The target is a C1q domain-containing protein from Streptomycetaceae.

Target sequence: MRDGLGFLLDVPVFVGTQTSPQSAVNGWTAISLNTTQVDTYGGHSNTVNNSRYTAQVAGYYNVCGVACWATNGTNVRAARIDVNGTVVQGTSQMFPASTTTITGVATPLRTVYLAVGDYVEVAGYQNSGVASPGLATGVASDVTSSLFVIWSHA

Starting minibinder: SLDEELAAEGGTEEQLSRWMDFVLNQAKKKYGKGFSKKQTRDTLFEMTRDHMDPDASDKEVRETSNLVAKLASRMKKFRKYLQ

Modelled complex:
């Protein structure tokens, strides 16, 4: 006879990545995540509203993301975390653009409260004046735009 | 107490509550807002199977699912979905 309820230790964990190019307008773009590495509570679809992780249980989540930008030397690149389409205060990070390298911008790790149905996204910013290609898919498998969402507590 | 019974099984009220919230959300998604108590129990059973050891027998899955339902029914928030 099996004792205990140890499987209840499985908490929400989501890691999504972008493996296909996305054009990004001049301004903020929610980053499409067409590939899932882990999604224990099923909060993400790779095809429908695929920038979103949607909380399936209410609680505090630790969230961060990465925007990876194609080479272009004009102006600024940034990343931030959005909840329900609104920036989470203090998550915006900005770097100057590069002519010679992909620019990867990581947000800080931020704890956010999410009710059931609230969704988080990583958004990327660029103001180069062109849209294509905006977001890079990695030159190597580990250089890719990503969203990480991990349960902290109720 | 429920806390003592859960501790004997290796769990906590917080863990059970999070799990049952997940089960209810999945039942709502699958069957719509007015899902039945039977649909709750069916969802709980399938999700228990999906999260248990893949080698667990159907008997083990059923017994665990029944235990979860029994314990969750003692929580006011979940009783109406199970009884």

All structures and binding effects described here come from computational prediction, not from laboratory measurement.

## Mutant 1: N25E and D53I

With N25E and D53I, the binder is predicted to bind far more loosely than the starting design, our first baseline. Binder Asn25, on helix 2, hydrogen-bonds to the backbone and side chain of target Gln56, while binder Asp53, in a loop, only grazes target Arg2. The mutant cannot be placed reliably on the target, and neither mutation can be singled out.

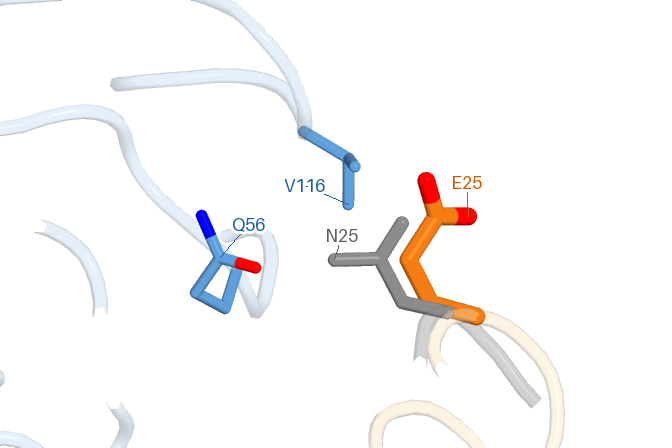
N25E near target Gln56 and Val116, with the old side chain gray, the new one orange and target residues blue. Dashes in these pictures mark polar contacts in a single prediction; the text goes by what most predictions agree on, which may be fewer bonds.

## Mutant 2: L6A and D53N

Predicted affinity decreases following L6A and D53N. On binder helix 1, alanine gives up Leu6's faint contact with target Leu5, while binder Asn53 brushes target Arg2 and Asp3. Such marginal contacts do not readily explain the loss.

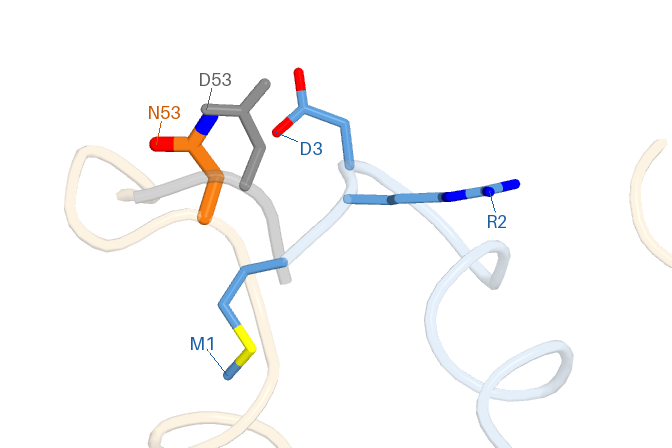
D53N beside target Met1, Arg2 and Asp3.

## Mutant 3: N25T and T64E

As for N25T with T64E, modelled binding suffers severely, and no dependable complex emerges. Binder Thr64, on helix 4, normally rests against target Phe7. A charge beside that ring may be costly, as may disturbing binder Asn25's hydrogen bonds.

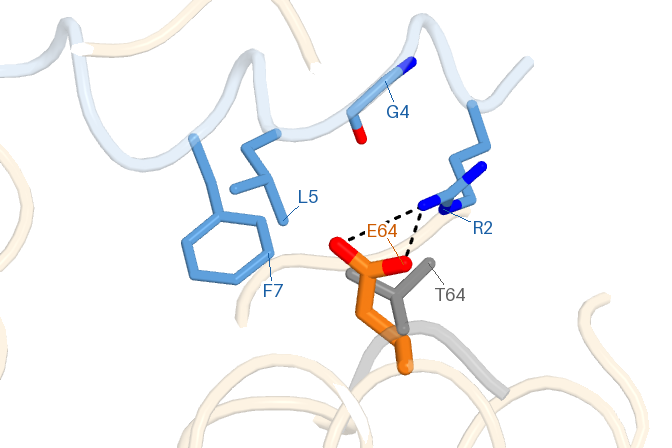
T64E among target Arg2, Gly4, Leu5 and Phe7.

## Mutant 4: L67F

L67F is expected to tighten binding, and it enters the baseline. Both side chains reach from binder helix 4 to target Leu5, which the broader ring perhaps covers better. Binder Glu9 also gains backbone hydrogen bonds to target Met1 and Arg2 and leans against the latter.

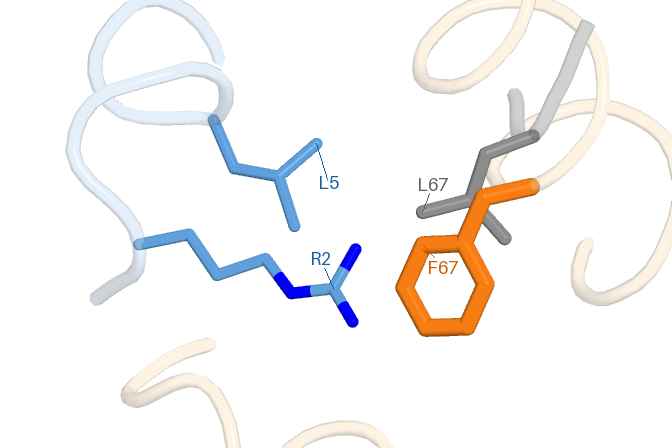
L67F beside target Arg2 and Leu5.

## Mutant 5: W19F

After W19F, computed affinity falls. Either ring, on binder helix 2, meets target Phe7 and Leu8, though phenylalanine offers less surface. Binder Glu9 shifts its backbone bonding from target Met1 and Arg2 to Leu5, and binder His51 gains contacts with target Asp10 and Tyr41. These mixed changes leave the cause uncertain.

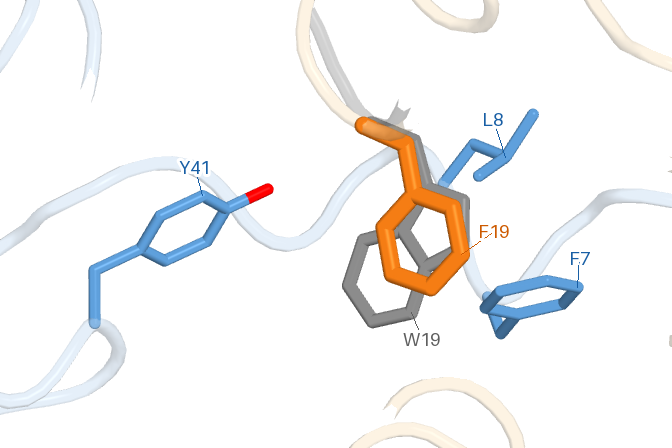
W19F with target Phe7, Leu8 and Tyr41.

## Mutant 6: E14I

In the case of E14I, predicted binding suffers greatly. Binder Glu14, on helix 2, lies against target Ala154 and hydrogen-bonds to its backbone. Isoleucine's side chain cannot form that bond and merely skims target Trp151, which suggests that a polar anchor has been lost.

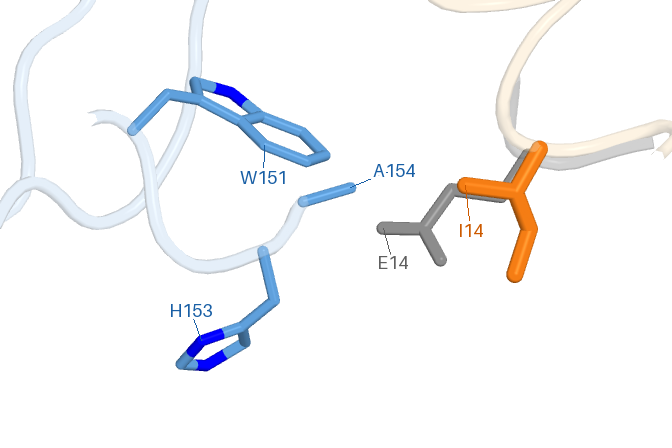
E14I near target Trp151, His153 and Ala154.

## Mutant 7: R18K

R18K is predicted to bind more loosely than the baseline. Binder Arg18, on helix 2, hydrogen-bonds to target Tyr41 and the backbone of target Leu8 and Asp10, and nestles against target Val11, Tyr41 and Trp151. Lysine keeps all of this except the packing against Tyr41. Arginine's flat guanidinium group probably suits the aromatic surroundings better than a compact amine does.

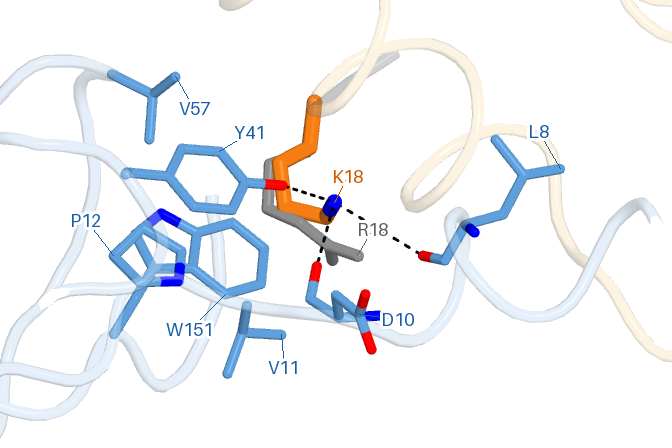
R18K among target residues including Leu8, Asp10, Val11, Tyr41 and Trp151.

## Mutant 8: Q15D

Following Q15D, modelled affinity rises sharply, and this mutant becomes the baseline. Binder Gln15 sits against target Leu8, whereas aspartate only grazes target Leu8 and Leu9. Binder Glu9 also loses its backbone bonds to target Met1 and Arg2, so the contacts do not explain the gain. One possibility is that a negative charge near the start of helix 2 stabilizes it through the helix dipole.

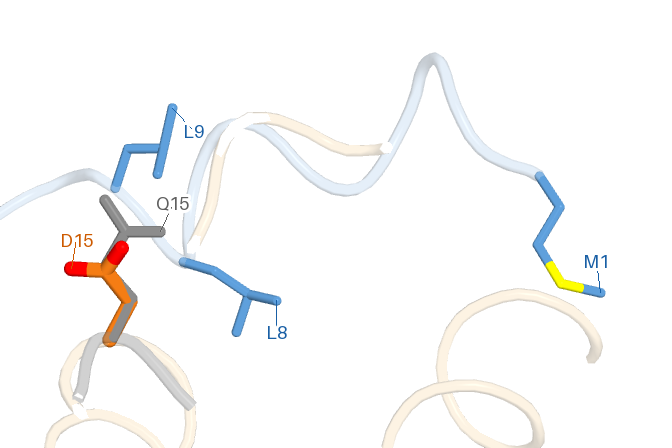
Q15D near target Met1, Leu8 and Leu9.

## Mutant 9: Q39E

With Q39E, computed binding is essentially unaffected, and the baseline stays. Neither side chain at this helix 3 position makes lasting contact with the target. Binder Glu9 trades a salt bridge to target Arg2 for contact with target Met1.

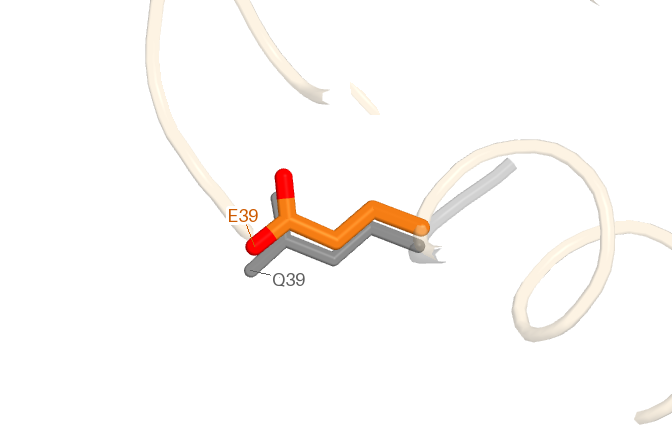
Q39E, with no target residue close enough to draw.

## Mutant 10: D15S

D15S is expected to loosen binding greatly. Binder Ser15 settles against target Leu8, while binder Met52 loses contact with target Phe7. Since both the longer glutamine and the smaller serine fare much worse than aspartate, charge is a likelier explanation than shortness alone.

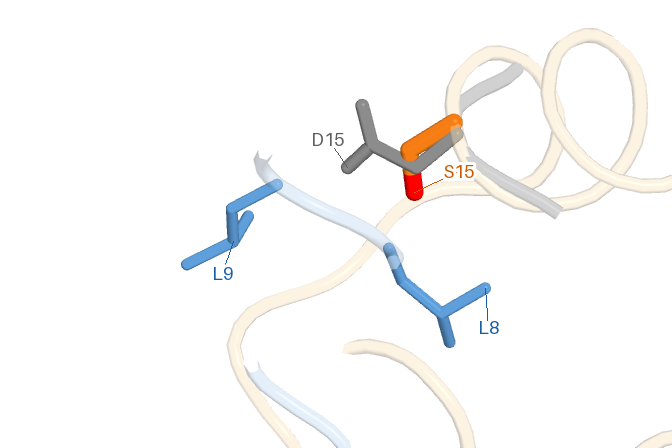
D15S beside target Leu8 and Leu9.

## Mutant 11: G11V and W19F

Predicted affinity increases with G11V and W19F, and both join the baseline. Binder Gly11, in a loop, scarcely reaches target Leu9, but valine lays a hydrophobic side chain against target Leu8 and Leu9. Binder Phe19 keeps tryptophan's partners, target Phe7 and Leu8, and binder Asp15 and Leu16 also close in on Leu8.

Because W19F alone is unfavorable in mutant 5, valine is the likelier source of the gain. However, the baseline has since changed, and G11V is not tested alone.

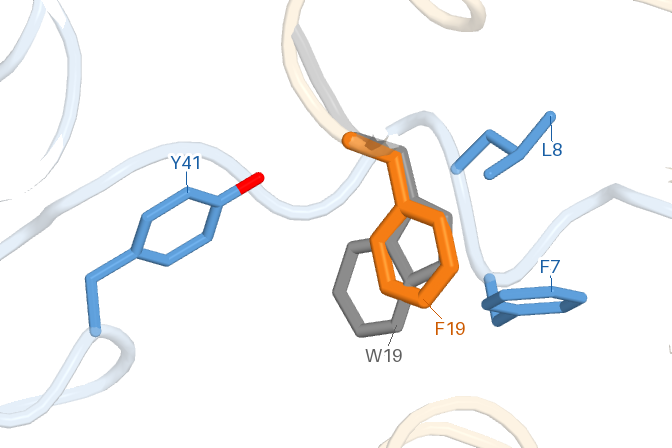
W19F beside target Phe7, Leu8 and Tyr41.

## Mutant 12: E63D

As for E63D, modelled binding hardly changes, and glutamate stays. Binder Glu63, on helix 4, contacts target Met1 and Arg2 and hydrogen-bonds to their backbone. The shorter aspartate loses only the bond to Arg2, which therefore seems dispensable.

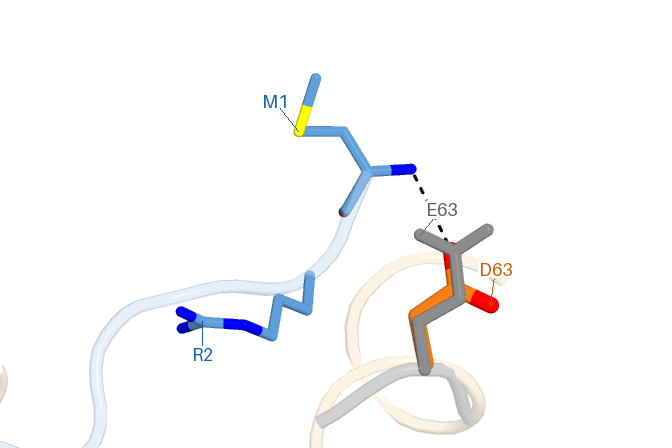
E63D beside target Met1 and Arg2.

## Mutant 13: G10L and F19S

Together, G10L and F19S give far looser predicted binding. Binder loop position 10 only brushes target Leu9, before and after. Binder Ser19 still meets target Phe7 and Leu8 and even hydrogen-bonds to the Leu8 backbone. However, binder Glu9 lets go of target Arg2 and Leu5, and binder Val11 of target Leu9. Removing a ring from this hydrophobic patch is a plausible cause, though G10L may contribute.

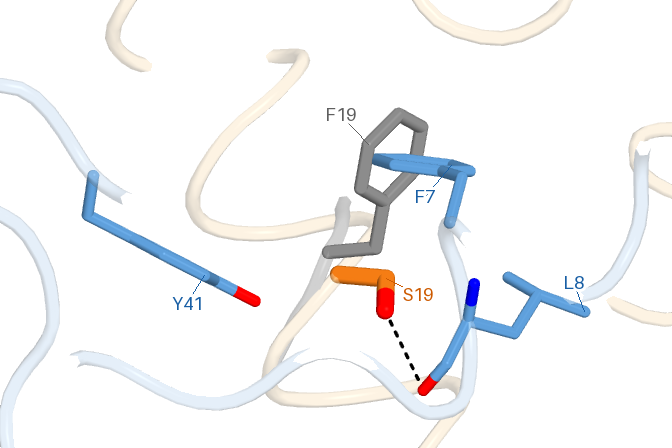
F19S with target Phe7, Leu8 and Tyr41.

## Mutant 14: E60K

Computed affinity is roughly maintained after E60K, which is not carried forward. Binder Glu60, on helix 4, skims target Met1, Arg2 and Asp3, and lysine skims only Asp3. Binder Met52 and Glu63 lose contact with target Asp3 and Met1, respectively, suggesting that this edge of the interface is forgiving.

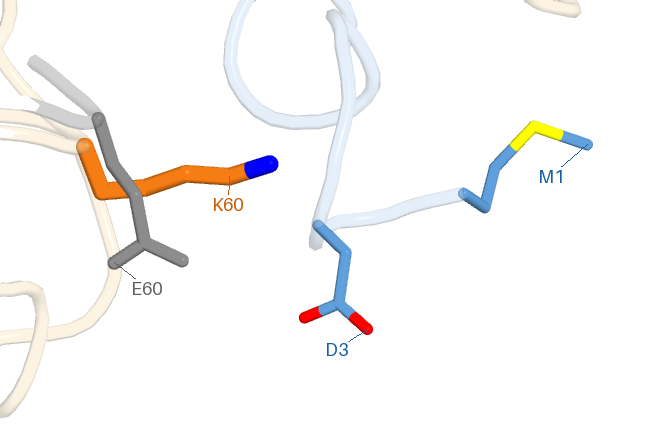
E60K near target Met1 and Asp3.

## Mutant 15: F19Y

In the case of F19Y, predicted binding is about the same, so phenylalanine remains. Both rings lie against target Phe7 and Leu8, and the added hydroxyl finds no new partner on the target.

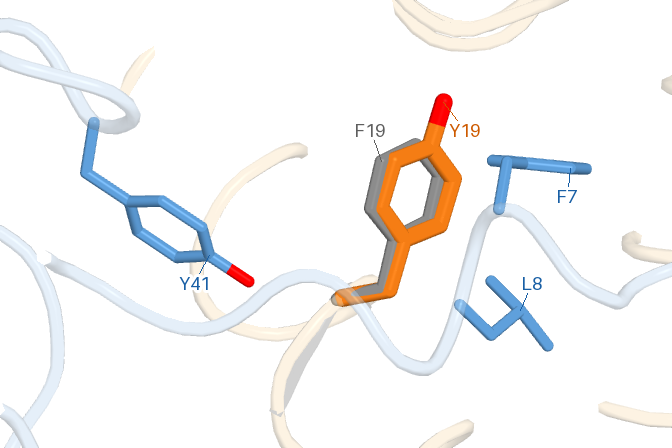
F19Y with target Phe7, Leu8 and Tyr41.

## Mutant 16: K76P

K76P is expected to bind much like the baseline, which is kept. Neither residue at this helix 5 position steadily touches the target. Proline often disrupts helices, but any distortion here apparently spares the interface.

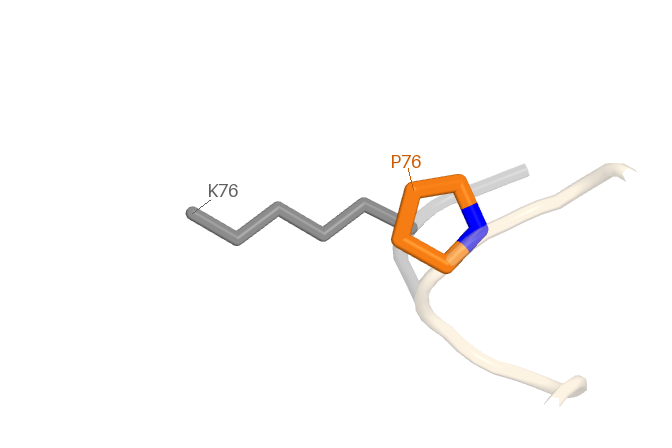
K76P, with no target residue near enough to show.

## What the target wants

The best design is mutant 11, which carries G11V, Q15D, W19F and L67F and is predicted to bind far better than the starting design.

Final sequence: SLDEELAAEGVTEEDLSRFMDFVLNQAKKKYGKGFSKKQTRDTLFEMTRDHMDPDASDKEVRETSNFVAKLASRMKKFRKYLQ

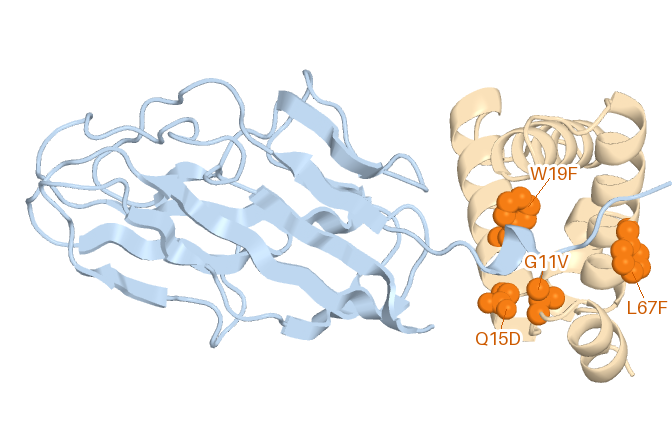
The final complex, with the target pale blue, the binder pale orange and side chains that differ from the start as orange spheres.

The predictions favor hydrophobic cover for target Leu5, Phe7, Leu8 and Leu9. On the binder, this means phenylalanine at 67, probably valine at 11, and an aromatic ring at 19, where phenylalanine and tyrosine serve about equally. Binder Thr48, His51, Met52 and Thr64 complete the surroundings of target Phe7.

Along binder helix 2, they favor particular charged side chains: glutamate at 14 to bond to target Ala154, aspartate at 15, and arginine at 18 to join the target backbone and Tyr41. Further along, binder Phe22 rests on target Tyr41, Gln56 and Val57, while binder Asn25, Gln26 and Lys29 hydrogen-bond to Gln56, although no mutant isolates their contributions.

The predictions argue against isoleucine at binder position 14, serine or glutamine at 15, and lysine at 18. Replacing binder Asn25 or Asp53, charging position 64 and putting serine at 19 also look risky, though that evidence comes from paired mutations. The changes tried at binder positions 39, 60, 63 and 76 are tolerated but offer no predicted gain.